# Substitutions in a minibinder against an L-PSP family endoribonuclease

The chemical problem at this site is to satisfy an exposed β-strand edge, which offers backbone hydrogen bonds, while covering the largely nonpolar face of an adjacent helix bordered by charged residues. The target is an endoribonuclease L-PSP family protein from Alphaproteobacteria, and the binder has 74 residues. All structures and binding outcomes here come from computational prediction, not from measurement.

Target sequence: MTSGQLGITRDEAIPPSVTDQAELCFKAIAAILEEANMSFADVIRIAGFVTRREDFQDYMAVRDRYTMEPKPVSTLIVVGGFTRAEFLVEVEVTASKVF

Starting binder: NAIELLAKLVRKLRKKASNGSALVFVLRVNAGGLQIGPLRVSAGDDDDEEEEEELLEEFEELFKEFEKEFEEEN

Computed backbone of the complex, before any changes:
């Protein structure tokens, strides 16, 4: 049963570090979760996609500050790149809650 | 801002799916943008396909309204 997908492009400067980019990702996710009366406690899966292996630790440090119990299944993969070269990281979460 | 508009859409969907329903969605985010979906709603412990279809129709109507507002702002 599939709803729709909606994409939104930010019109702001893209920070140069993976840490700052990951922070933007998790802050946006937290804000959307809050509007749904959810939190990171309702996140069951997190996937991180980074363009460089050396960025794993910086990404995980940010991820770990946002994750809560029960901890989600977490996957972290190196990818060849994203639609723009300045993007270093992409984060995908699956959130589930029964109301 | 664009994040705030998306948050309002999610809040409306949450209100329509309350009282024993499950809300499942996927968020994909990078420094350049946010994508929400696919969204799935399941009725609590019964499999009422009619209720699920009604929720999906309302979700699609909200998506069309949101896309129209986003185009008008651009």

Initially, the binder's first strand pairs with the target between V91 and F99, its first helix lies against target I32, E35 and A36, and its second strand and helix meet the target's N-terminal segment. Each variant is compared with the parent, the best design up to that point.

## 1. A31V/F63Y

The predicted effect of A31V/F63Y is neutral, and the parent stays. In the binder loop after the first strand, V31 keeps target Q21, gives up I14 and gains L24 and F87. In the second helix, Y63 loses the packing that F63 has on target G4, Q5 and L6. These changes may offset each other, or both may matter little.

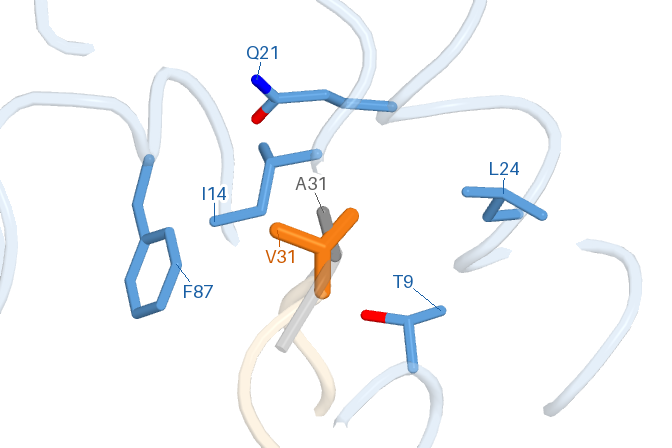
Binder A31V near target I14, Q21, L24 and F87, with the old side chain gray, the new one orange and target residues blue. The close-ups each come from a single predicted structure, whose polar contacts are dashed; the text counts only contacts that most of the models share.

## 2. N19K/A31M

N19K/A31M has a positive predicted effect and becomes the parent. Binder M31 retains target I14 and Q21 and adds L24 and F87, although binder N30 loses its packing on F87. The long, flexible methionine apparently spans a patch that alanine and valine only partly cover. Loop residue 19 only grazes target F99 before and after, so M31 is the likelier contributor, though it is not tested alone.

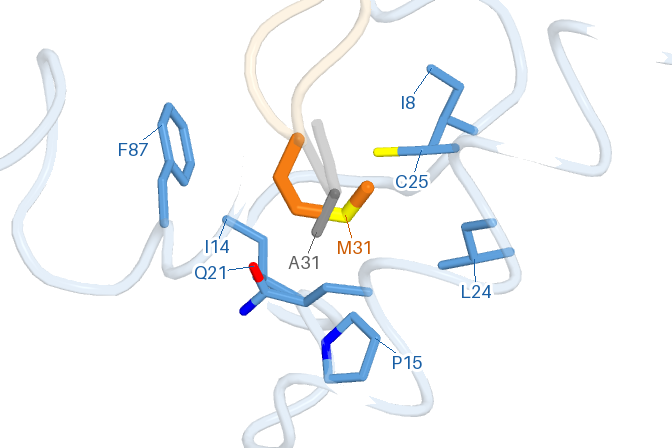
Binder A31M among target I14, Q21, L24 and F87.

## 3. I3A/N30E

For I3A/N30E, the predicted effect is negative, and the variant has no reliable placement on the target. In the parent, binder I3 only brushes target I32, whereas N30, at the end of the first strand, packs on and hydrogen bonds to target E90. Glutamate would put like charges together, a plausible cause, but I3A could also weaken the binder's first helix.

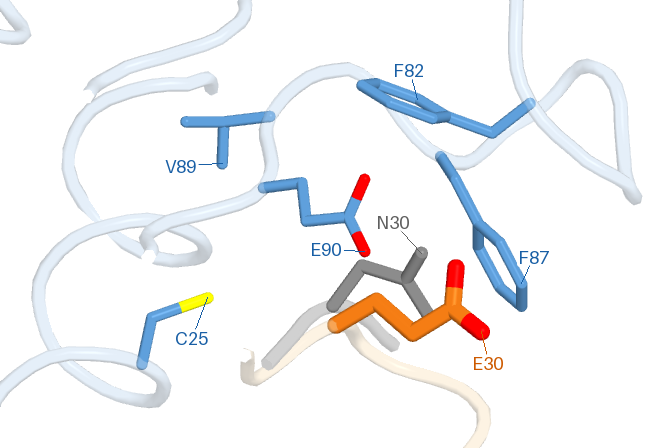
Binder N30E near target F87, V89 and E90.

## 4. L23E/L27P

The predicted effect of L23E/L27P is strongly negative, with no dependable binding mode. Both positions lie in the pairing strand. Binder L23 rests on target M38 and F99 and bonds through its backbone to K97; L27 contacts target I29 and I32 and pairs with V93. Glutamate brings charge to a nonpolar surface, and proline lacks the amide hydrogen used in strand pairing. Either could explain the loss.

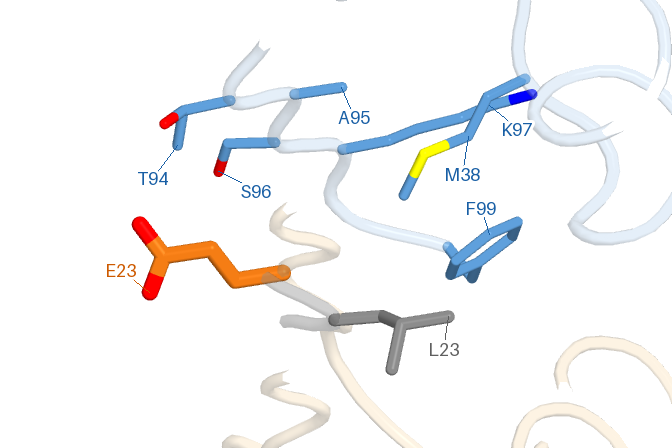
Binder L23E near target M38, K97 and F99.

## 5. F25L/G32T

F25L/G32T is also predicted to have a negative effect. Binder F25, in the pairing strand, covers target L33, A36, M38 and A95. The smaller L25 keeps only M38 and the backbone bond to A95, while binder L27 picks up target L33. In the loop, T32 gains a backbone bond to target R10, but a branched residue may strain a turn suited to glycine. Their separate effects are unresolved.

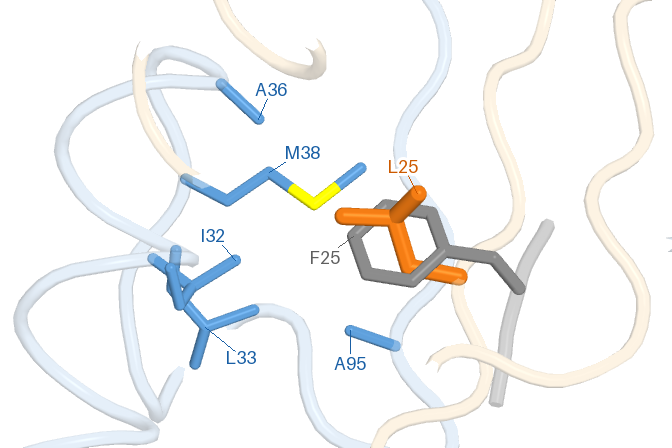
Binder F25L near target L33, A36, M38 and A95.

## 6. V10S/E73D

With V10S/E73D, the predicted effect is neutral and the parent is retained. In the first helix, binder S10 gives up the valine's packing on target A36 and only skims E35. In the second, D73 forms a salt bridge with target R10, where E73 has no stable contact. The binder also shifts, gaining and losing contacts elsewhere, so the result cannot be read as a simple exchange.

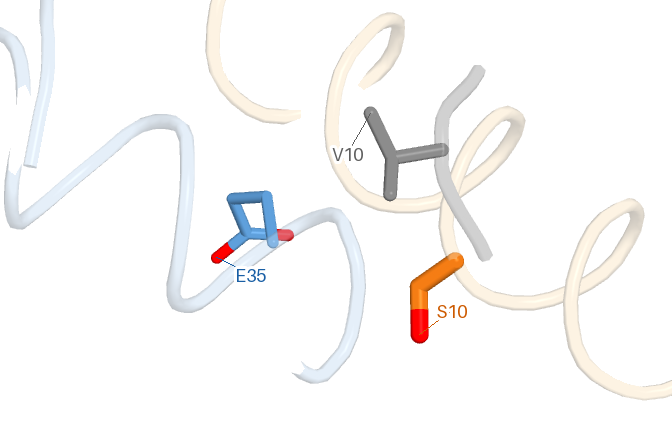
Binder V10S near target E35, with the old binder superimposed on the new pose.

## 7. R14K/S21L

R14K/S21L produces no appreciable predicted effect. In the binder's first helix, K14 keeps target F99 but loses A36. Near the start of the pairing strand, L21 preserves the backbone bond to F99 and adds packing on it, while binder G20 loses its own bond to that residue. Contacts around the target's C-terminus seem to be redistributed without net gain.

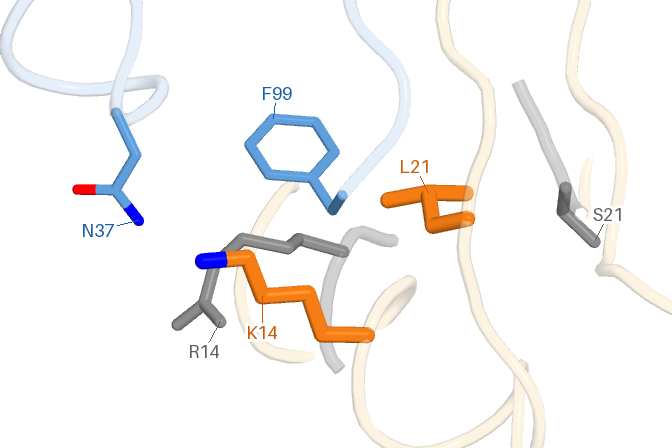
Binder R14K/S21L near target N37 and F99, with the old binder superimposed on the new pose.

## 8. S21V/V24K/V29I/E73Y

The predicted effect of S21V/V24K/V29I/E73Y is again neutral. Binder V21 and I29 keep their backbone bonds to target F99 and V91, and I29 packs on target C25 and I29 as valine does. Binder K24 adds target T94 to its S96 contact, Y73 makes no lasting contact, and F25 loses target L33. The strand substitutions leave the pairing intact, which may explain their tolerance.

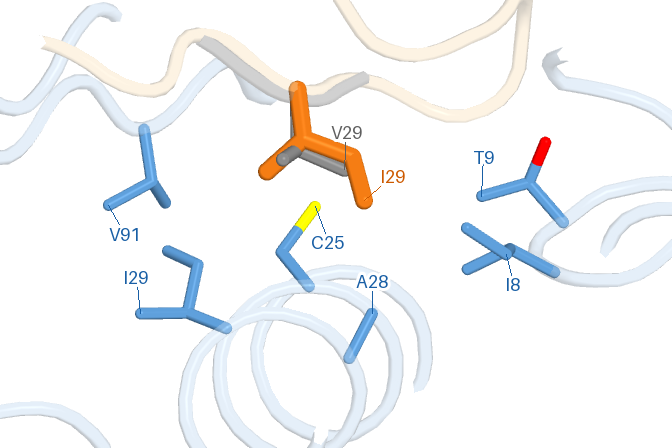
Binder V29I near target C25, I29 and V91.

## 9. I3K/V24A

I3K/V24A is likewise neutral in its predicted effect. Binder residue 3 trades a marginal contact with target I32 for an equally marginal one with E35, and the lysine forms no salt bridge. Binder A24 still reaches target S96. Since alanine and lysine both appear in neutral variants, side-chain size seems to matter little at position 24.

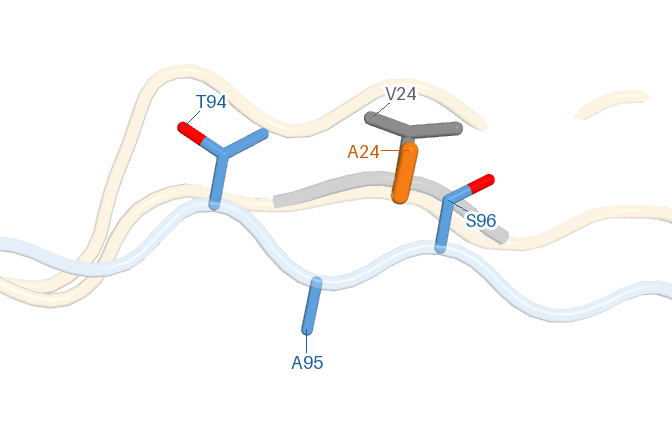
Binder V24A near target T94, A95 and S96.

## 10. V24T/L27R/M31L/G32F

For V24T/L27R/M31L/G32F, the predicted effect is strongly negative, and no trustworthy complex emerges. Binder R27 would bring charge against nonpolar target I29, I32 and V93. L31 may not reproduce the methionine's reach across target I14, L24 and F87, and F32 adds bulk to the loop. T24 is a milder change beside target S96. Position 27 is a suspect because variant 4 also alters it, but neither variant isolates it.

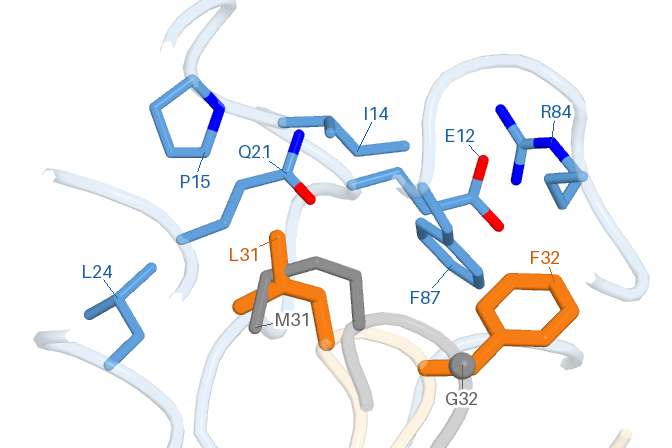
Binder M31L/G32F near target I14, Q21, L24 and F87.

## 11. A2V/G20D/N30Q/L34V

A negative predicted effect follows A2V/G20D/N30Q/L34V, whose placement is also uncertain. In the parent, binder A2 and L34 contact target L6, G20 bonds through its backbone to F99, and N30 hydrogen bonds to E90. Glutamine is uncharged, so the repulsion proposed for variant 3 cannot apply. Extra length at position 30 could disturb the bond in both cases, although the accompanying substitutions may be responsible.

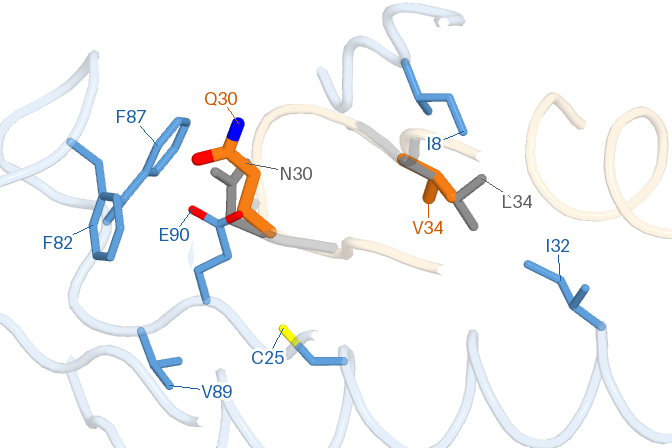
Binder N30Q/L34V near target I8, I32, F87 and E90.

## 12. F25L/V29K

F25L/V29K has a neutral predicted effect. Binder L25 again packs only on target M38, and L27 again picks up target L33. Binder K29 keeps the V91 backbone bond and contacts target C25, A28 and I29, presumably through its aliphatic stem. Losing the aromatic ring is therefore tolerable here. Either G32T accounts for much of the decline in variant 5, or K29 compensates.

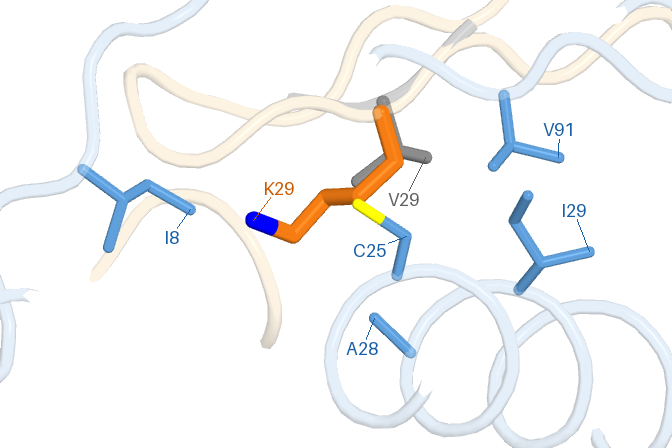
Binder V29K near target C25, A28, I29 and V91.

## 13. L6K/V29M/L34F/F70Y

The predicted effect of L6K/V29M/L34F/F70Y is negative. Binder M29 adds target I8 and A28, and F34, in the second strand, adds target I32. However, binder K6 loses the leucine's packing on target I32, Y70 loses target L6, and binder L27 exchanges target I29 for L33. More polar residues at helix positions 6 and 70 may cost more than the larger side chains gain.

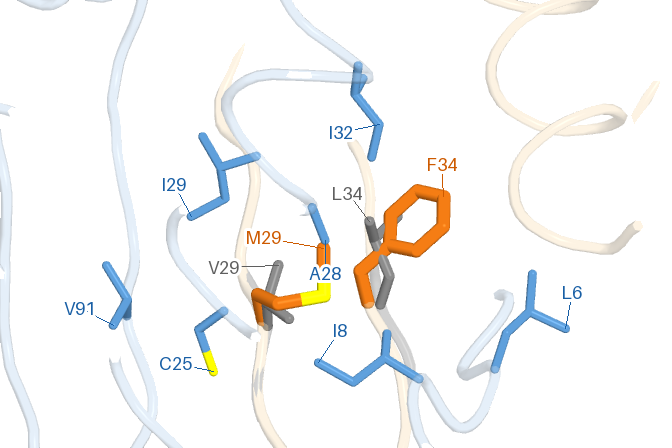
Binder V29M/L34F near target L6, I8, C25, A28, I29 and I32.

## 14. N1S/A7K/A22Q/V29I

N1S/A7K/A22Q/V29I yields a positive predicted effect and is carried forward. In the first helix, binder K7 extends the alanine's contact with target E35 to A31 and I32. In the pairing strand, Q22 hydrogen bonds to target S96 and packs on V98, where alanine has little reach. Binder S1 makes no stable contact, and I29 keeps the valine's partners, as in neutral variant 8. K7 and Q22 are thus the likelier contributors.

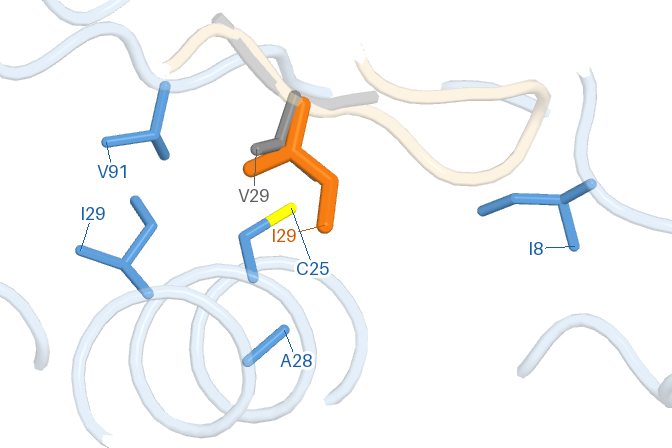
Binder V29I beside target C25, A28, I29 and V91.

## 15. A2Q/R11L/V26D/L39P

With A2Q/R11L/V26D/L39P, the predicted effect is positive, making this the new parent. Binder V26 packs on target E92 and T94, whereas D26 forms a salt bridge with R45 and a hydrogen bond to T94. A carboxylate suits this polar face of the target sheet and plausibly drives the gain. Binder Q2 and P39 have little or no target contact. The improvement comes despite losing the binder's R11 salt bridge to target E35 and its L34 backbone bond to target L6.

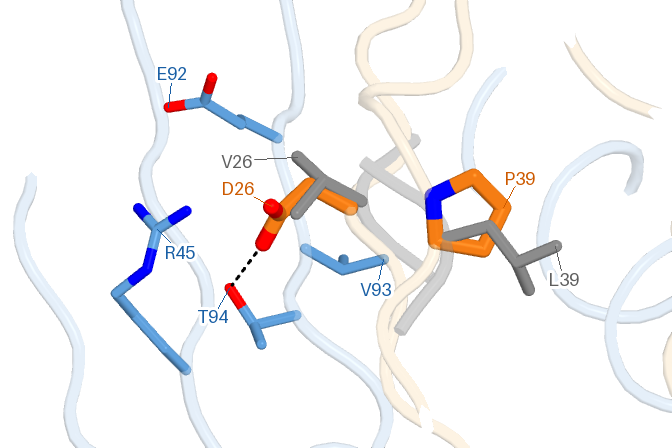
Binder V26D/L39P, with target R45, E92, V93 and T94.

## 16. L11R/L34I

The predicted effect of L11R/L34I is positive, and both substitutions are kept. Binder R11 restores the salt bridge to target E35, which leucine only grazes. In the second strand, I34 packs on target I32 where leucine makes marginal contact, and binder R14 gains target N37. Restored charge pairing and closer packing may both contribute.

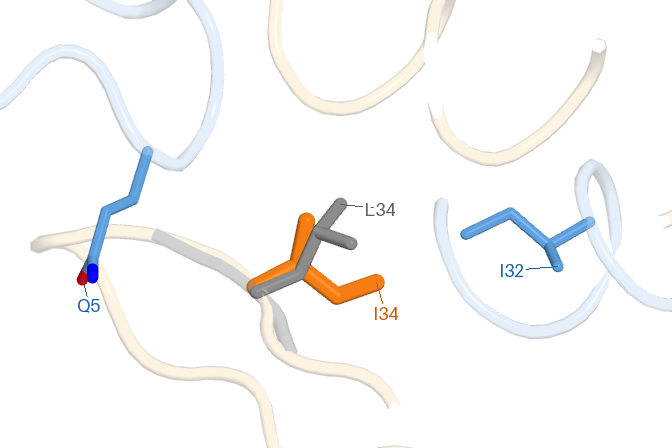
Binder L34I near target Q5 and I32.

## Final design and target preferences

Variant 16 is the best design overall, with a confidently modelled interface and a large predicted improvement over the start. It carries N1S/A2Q/A7K/N19K/A22Q/V26D/V29I/A31M/L34I/L39P.

Final binder: SQIELLKKLVRKLRKKASKGSQLVFDLRINMGGIQIGPPRVSAGDDDDEEEEEELLEEFEELFKEFEKEFEEEN

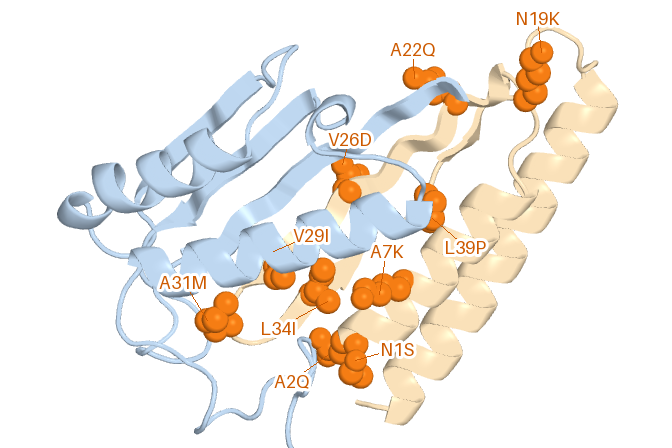
The final complex, with the target pale blue, the binder pale orange and side chains that differ from the start as orange spheres.

The predictions favor a continuous binder strand paired with target V91 through F99. Binder L23, F25, L27 and I29 present nonpolar side chains toward target M38, L33, I32, I29 and C25, with some latitude at positions 25 and 29. On the other face, the favored residues are polar: binder Q22 for target S96, D26 for R45 and T94, and N30 for E90.

Around that strand, the predictions favor binder M31 over target I14, L24 and F87, nonpolar L6 and I34 against target I32, and K7 and R11 beside target E35. Binder positions 21 and 24 appear permissive. They disfavor variants with charge at binder positions 6, 23 or 27, proline at 27, longer side chains at 30, or replacement of G32, although each of these warnings rests on combined substitutions.